Biochemist: The target is a four helix bundle protein from Chloroflexota: MLDDAKPIRGYKDLRVYQRSMDLLTPIHQLVLTFPEYEKFALADQMRRAARSVPTNTVEGYSRRSSAKDFKHFLGISMGSANEMVVHLEITHRLGYATYETCATFVEEYDAVGRQLHMLMARWRSDGRPPTSNIEHRASPQ

The starting nanobody, numbered sequentially along its chain, is: QVQLQESGGGLVQPGGSLRLSCAASGTDAFKYIPGWYRQAPGKERELVASITSGGSANYAESVEGRFTISRDNVKNTLYLQMNSLKPEDTAMYYCRDLATQSWGQGTQVTVSS

Structure prediction before any mutation:
Amino acid sequence: MLDDAKPIRGYKDLRVYQRSMDLLTPIHQLVLTFPEYEKFALADQMRRAARSVPTNTVEGYSRRSSAKDFKHFLGISMGSANEMVVHLEITHRLGYATYETCATFVEEYDAVGRQLHMLMARWRSDGRPPTSNIEHRASPQ
Amino acid sequence: QVQLQESGGGLVQPGGSLRLSCAASGTDAFKYIPGWYRQAPGKERELVASITSGGSANYAESVEGRFTISRDNVKNTLYLQMNSLKPEDTAMYYCRDLATQSWGQGTQVTVSS
Repeated sequence: MLDDAKPIRGYKDLRVYQRSMDLLTPIHQLVLTFPEYEKFALADQMRRAARSVPTNTVEGYSRRSSAKDFKHFLGISMGSANEMVVHLEITHRLGYATYETCATFVEEYDAVGRQLHMLMARWRSDGRPPTSNIEHRASPQ
Repeated sequence: QVQLQESGGGLVQPGGSLRLSCAASGTDAFKYIPGWYRQAPGKERELVASITSGGSANYAESVEGRFTISRDNVKNTLYLQMNSLKPEDTAMYYCRDLATQSWGQGTQVTVSS
């Protein structure tokens, strides 16, 4: 989780960035097993949603001096994580992967959602990071 | 093809600890999101813990704070450290990577006073 266990010195220290990046390879491998007619349909949608989570997280981090801007982009990341959950439920219902495979990915994107929520909560007040525990404030503002 | 062998189960008193091991053979073992699953009698198999290639772990709410998943890529082995065990943790425990389509024999964990 995002807590005081490790200082944040850049977006690569964000646990949600690390987790969402780690999920890219497994998701891309999963969708390669889908029927060919899904290549530019469900599979493409899943690849885009999976990549959207870390990219919008980084976009928000780049604008973190404004809590409104940071929260806006974290909200986009949250939406993409929730979209993945639905795509994985569809994947199971269409028989493209086992229940266990889809459930494991759903738990991972639920974890991404929780990490995004925690990050938004810690960065919520007046656009400032939590006091004293955050050493990575943006110099340019 | 990957072959998985679970071990480390046993009988333990409530509050006790066990360490499960999952040895994998094969070139693609634990490549994606390996994890531990459990199945109690009369219940469906459920995810207990999983770990990404970069080391990010995820836990079922019922075991968070008590169990720790880890991996040793040199030995091709996945571990589950189980502390503060409760009777409701009694189940057959299995390891699996997402790419693996078959289940192993599992290892029985029984927590009783």

Structural biologist: The structures and binding effects we discuss may be plausible, but all are computed rather than measured.

Biochemist: What happens with S50Y and S56Y together in the binder's CDR2?

Structural biologist: S50 hydrogen-bonds to the target's E108, while S56 only grazes target residues R19 and D22. The pair is expected to reduce affinity. The variant cannot be placed reliably on the target. Two aromatic rings may crowd the site, though their effects aren't separated here.

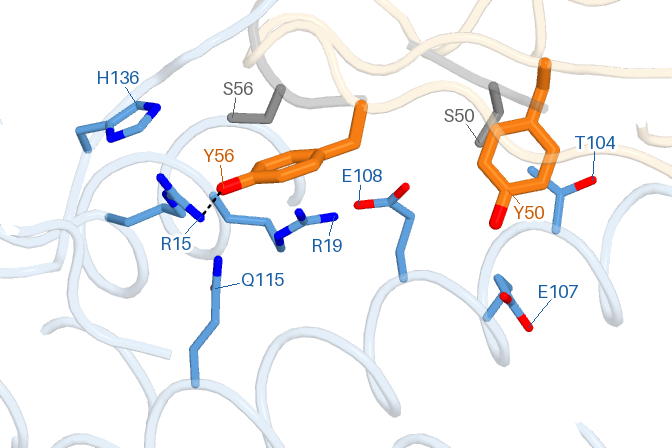
S50Y and S56Y near target R15, R19, E108 and Q115, with old side chains gray, new ones orange and target residues blue. Dashes in these pictures mark polar contacts in a single prediction; only those that persist from model to model count as bonds in the text.

Biochemist: How about S53H in CDR2 with L98S in CDR3?

Structural biologist: S53 brushes the target's D22, and L98 rests against its T101, T104 and F105. Here the prediction is reduced affinity, with no dependable binding geometry. Serine would give up most of leucine's nonpolar surface, but the histidine could also contribute.

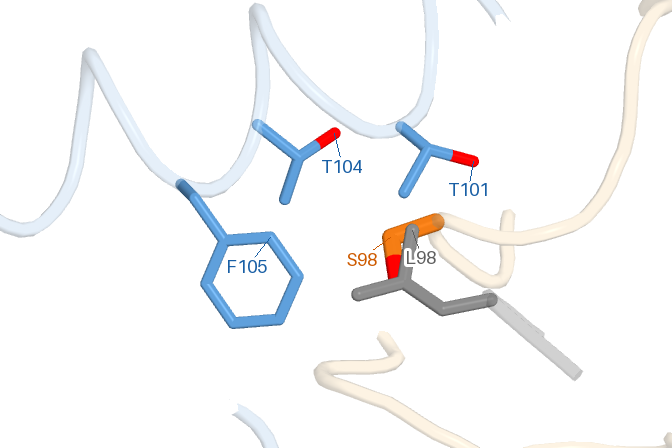
L98S beside target T101, T104 and F105.

Biochemist: What does T52K do in CDR2?

Structural biologist: T52 lies against the target's D22 and hydrogen-bonds to it. Lysine is expected to reduce affinity, and its contacts are uncertain. A positive charge near aspartate sounds attractive, but a long, flexible chain probably cannot reproduce threonine's close fit.

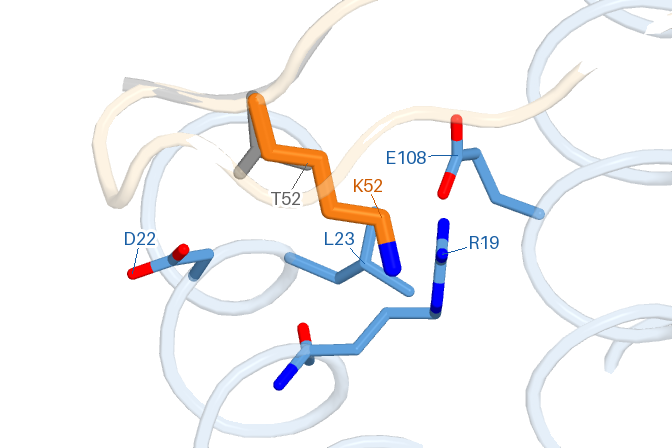
T52K laid onto the starting pose, with target R19, D22, L23 and E108.

Biochemist: And arginines in that loop, T52R with G55R?

Structural biologist: Both original residues meet the target's D22, T52 through its hydrogen bond and G55 only faintly. This variant is also expected to reduce affinity, and no convincing pose emerges. Position 52 may again lack room for a long cation, although removing a flexible glycine could matter too.

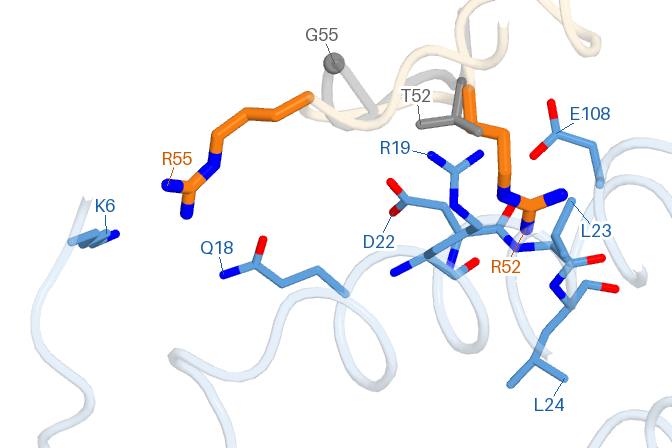
T52R and G55R laid onto the starting pose, with target Q18, R19, D22 and E108.

Biochemist: What about S50N?

Structural biologist: That replaces the hydroxyl bonded to the target's E108 with an amide. Affinity is predicted to fall, and the binder's placement becomes unclear. Asparagine can form hydrogen bonds too, so I infer that serine's size and geometry matter beyond polarity alone.

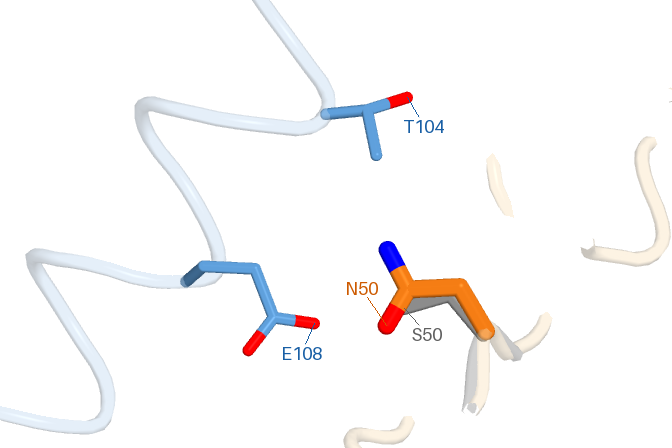
S50N laid onto the starting pose, with target T104 and E108.

Biochemist: How does S50Y behave alone?

Structural biologist: It changes the same partner of target E108, now leaving the binder's S56 intact. By itself it is expected to reduce affinity, again without a trustworthy pose. Tyrosine keeps a hydroxyl but holds it much farther from the backbone, probably too far to stand in for serine.

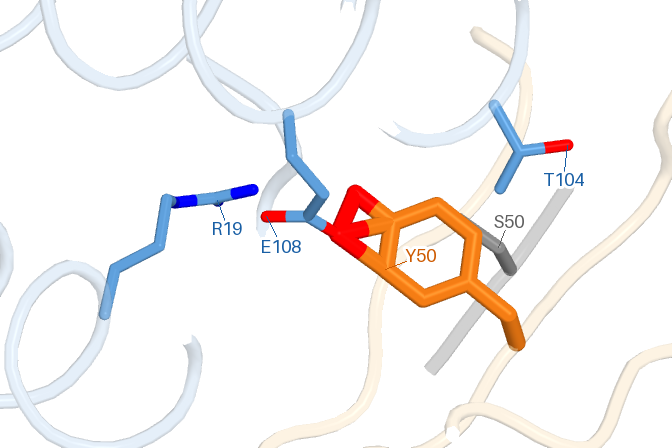
S50Y with target R19, T104 and E108.

Biochemist: Suppose I33W in CDR1 is combined with G54K in CDR2?

Structural biologist: I33 nestles against the target's P26 and F105, and the G54 backbone hydrogen-bonds to target D22. This combination is expected to reduce affinity greatly. Its contacts can't be assigned with confidence. Tryptophan may be too bulky, or lysine may strain a turn suited to glycine, but neither can be singled out.

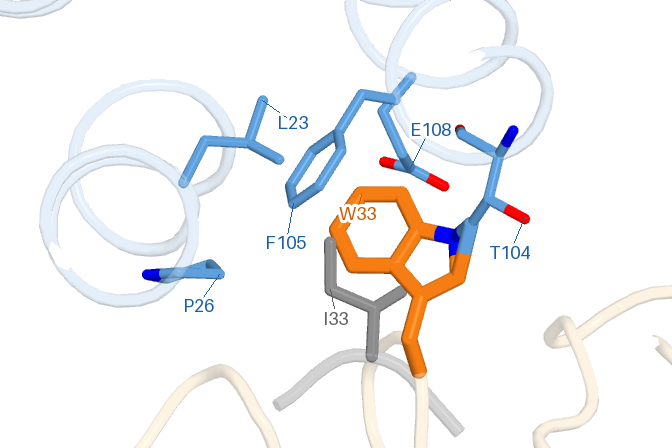
I33W among target L23, P26, T104, F105 and E108.

Biochemist: What is the effect of L98N?

Structural biologist: The leucine covers target T101, T104 and F105. Replacing it is expected to reduce affinity and leaves the docking unresolved. Asparagine is close in size but polar, so together with the L98S variant, this suggests the patch prefers a hydrophobic partner.

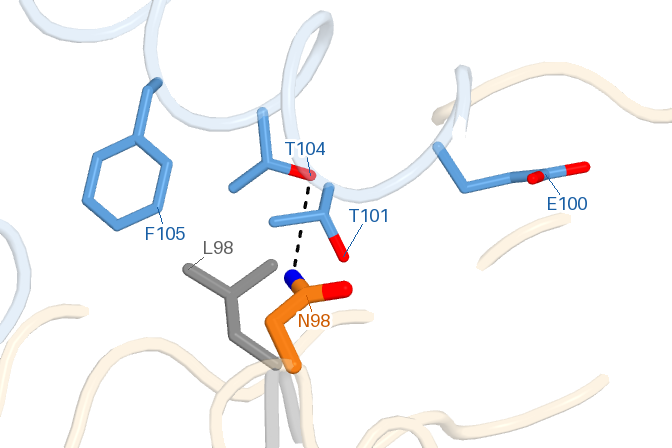
L98N with target E100, T101, T104 and F105.

Biochemist: And Y32R in CDR1?

Structural biologist: Y32 leans on the target's P26 and Q29. The mutation is expected to enhance affinity, and this variant becomes the current lead. The binder shifts, with R32 lying against target T25 and P26. Its I33 moves from target P26 and F105 to D22 and L23, and its framework Y37 trades a hydrogen bond to target T104 for packing. The gain may come from this resettling more than from any one arginine contact.

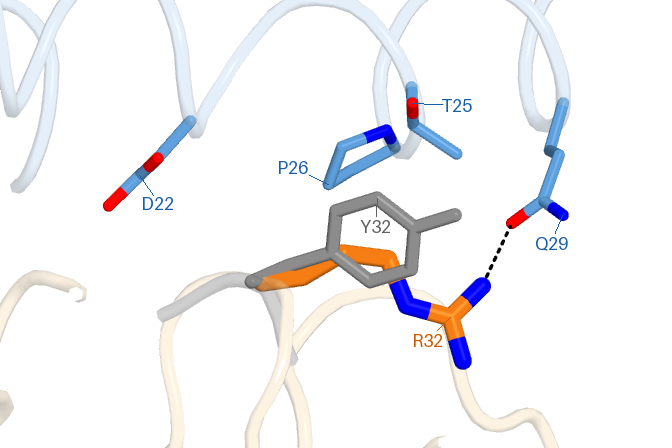
Y32R with the old binder laid onto the new pose, near target D22, T25, P26 and Q29.

Biochemist: What does A99F in CDR3 do to the current lead?

Structural biologist: A99 sits against the target's P26. Reduced affinity is expected, so alanine stays. The phenylalanine reaches target T25, P26 and Q29, but the binder's R32 loses its packing against T25 and P26. The two side chains seem to compete for one surface.

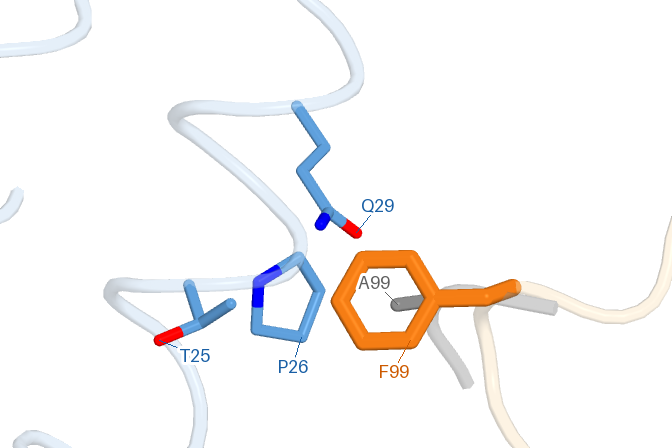
A99F facing target T25, P26 and Q29.

Biochemist: How about S56D?

Structural biologist: In the current lead, S56 touches target R15, hydrogen-bonds to target Q115 and has a backbone hydrogen bond with target R19. Aspartate is expected to enhance affinity, and it is carried forward. It keeps those interactions and adds salt bridges to both arginines. A short acidic side chain probably complements their charge without disturbing the fit.

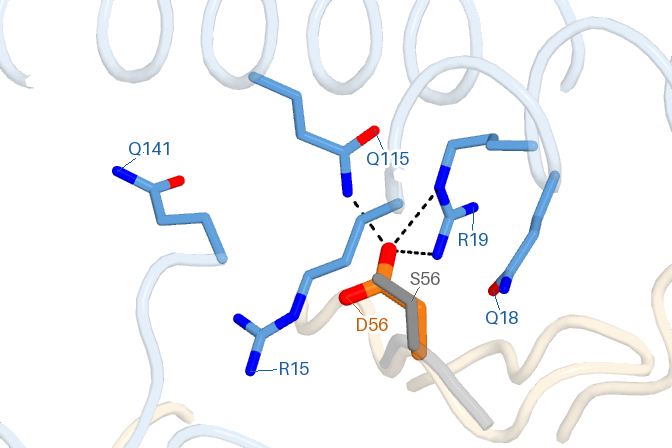
S56D near target R15, Q18, R19 and Q115.

Biochemist: What if R32Y restores the tyrosine, alongside A57G in CDR2?

Structural biologist: R32 now lies along target D22, T25 and P26 and hydrogen-bonds to T25, while A57 skims target L2 and R19. Together the mutations are expected to enhance affinity, so both join S56D in the current lead. Y32 rests on target T25 and P26 without that hydrogen bond, and G57 hardly reaches target R19. These contacts don't explain the gain. Glycine might help the loop settle around the binder's D56, but neither mutation is tested alone in this background.

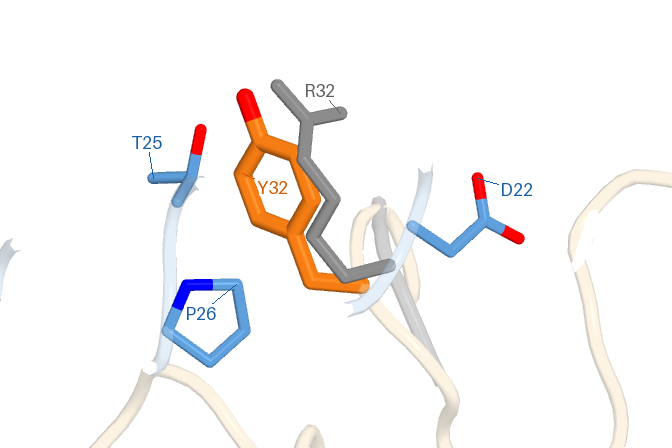
R32Y beside target D22, T25 and P26.

Biochemist: What comes of another aspartate in CDR2, G54D?

Structural biologist: G54 makes only glancing contact with the target's Q18 at this stage. Predicted affinity stays about the same, and the mutation isn't kept. D54 presses against that glutamine and hydrogen-bonds to it, but the cost of stripping water from a carboxylate may cancel the benefit.

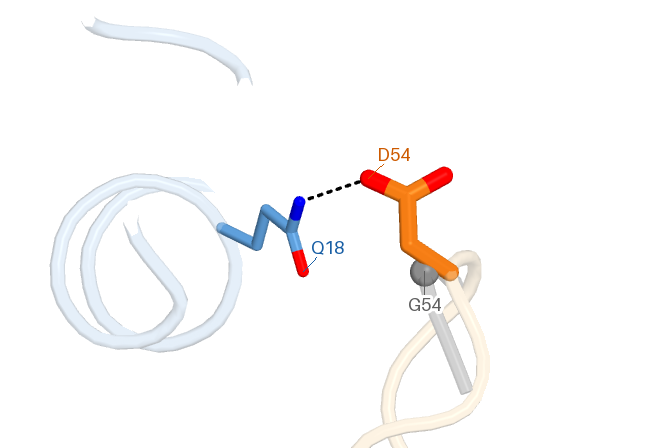
G54D next to target Q18.

Biochemist: And G54D together with D28G in CDR1?

Structural biologist: D28 has no lasting contact with the target, and G54 just brushes target Q18. The pair is expected to leave affinity essentially unchanged, so the current lead stands. D54 engages the glutamine as before, while G28 finds no partner and apparently adds nothing.

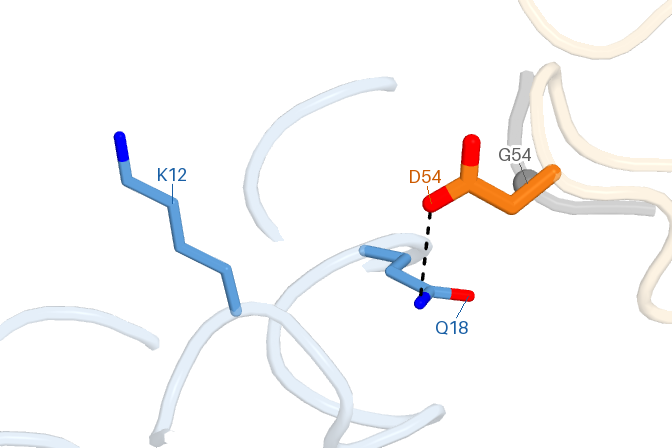
G54D with target K12 and Q18.

Biochemist: What about D28G by itself?

Structural biologist: It removes a charge that has no consistent target partner. No real change in affinity is expected, and D28 remains. Glycine doesn't engage the target either, which suggests this position contributes little to the interface.

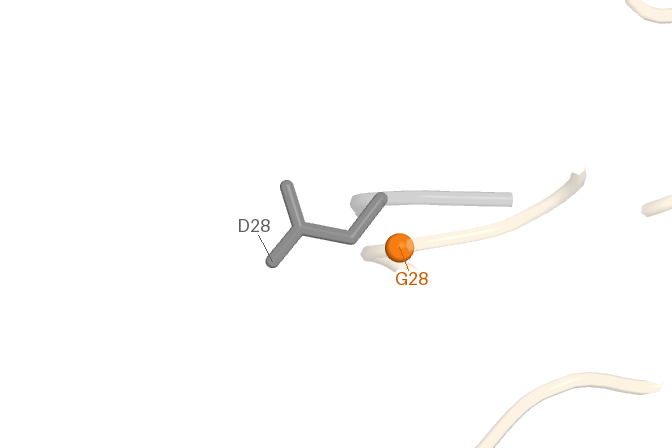
D28G, with no target residue close enough to draw.

Biochemist: How do F30M in CDR1 and T100S in CDR3 fare together?

Structural biologist: Neither original residue touches the target persistently. Modelled affinity is about level with the current lead, and neither mutation is retained. The replacements also lack stable contacts, probably because both positions lie outside the binding surface.

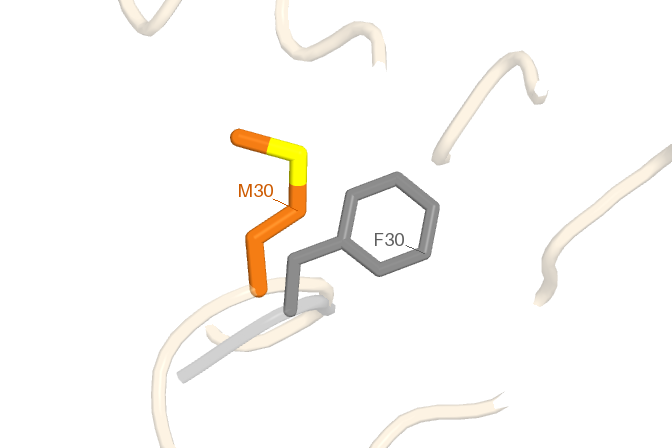
F30M, with no target residue within drawing range.

Biochemist: And T100S alone?

Structural biologist: This trims a methyl group from a threonine with no regular target contact. Affinity is expected to hold steady, so threonine stays. Serine is equally unengaged, making it unlikely that opposing effects cancel in the paired variant.

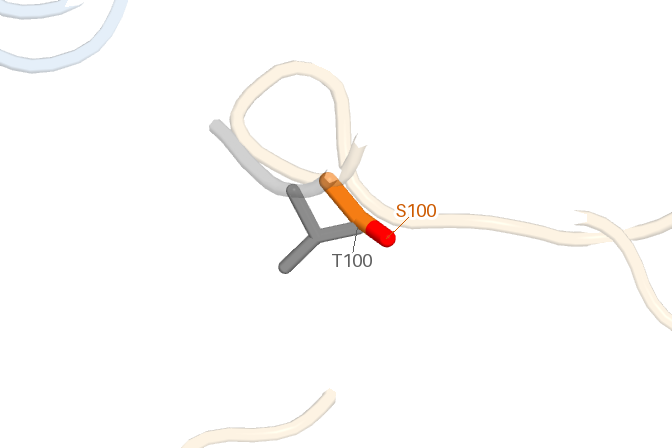
T100S, with no target residue near enough to show.

Biochemist: What does S53N do?

Structural biologist: In the current lead, S53 has both side-chain and backbone hydrogen bonds with the target's D22. The prediction is for roughly unchanged affinity, and serine is kept. Yet N53 scarcely meets that aspartate, and the binder's L98 loses contact with target F105. The contacts don't explain why those losses cost so little.

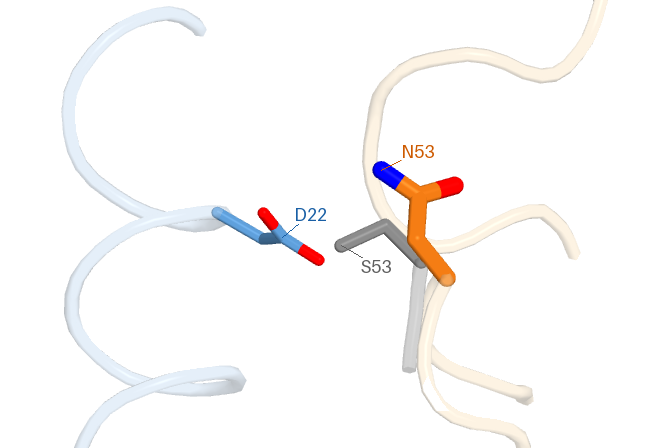
S53N beside target D22.

Biochemist: Which design comes out best overall?

Structural biologist: The one carrying S56D and A57G, with position 32 back to tyrosine. It is expected to enhance affinity greatly over the start, and its interface is confidently predicted. Its sequence is: QVQLQESGGGLVQPGGSLRLSCAASGTDAFKYIPGWYRQAPGKERELVASITSGGDGNYAESVEGRFTISRDNVKNTLYLQMNSLKPEDTAMYYCRDLATQSWGQGTQVTVSS

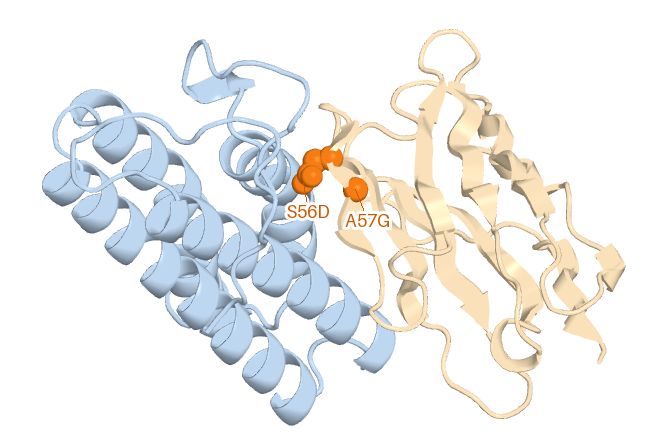
The whole final complex, with the target pale blue, the binder pale orange and the side chains that differ from the start as orange spheres.

Biochemist: So what does this target want from a binder?

Structural biologist: The predictions favor compact, polar CDR2 side chains against the target's helices. The clearest gain is aspartate at binder position 56, pairing with target R15 and R19 and hydrogen-bonding to Q115, perhaps helped by glycine at binder position 57. Nearby, S50 bonds to target E108, T52 rests on target R19, and N58 meets target A111 and R114. S53 bonds to target D22, though asparagine is tolerated there.

They also favor nonpolar packing alongside: binder L98 on target P26 and F105, I33 on target D22 and L23, and Y32 on target T25 and P26, where arginine also serves. The framework contributes too, with Y37 on target T104, E44 on target Y99, and W103 and a salt-bridging R45 on target E100.

They disfavor larger residues at binder position 50, long cations at 52, polar replacements at 98, a bulky ring at 99, and especially I33W combined with G54K. The changes tried at binder positions 28, 30 and 100 make little predicted difference, as does the extra hydrogen bond from G54D.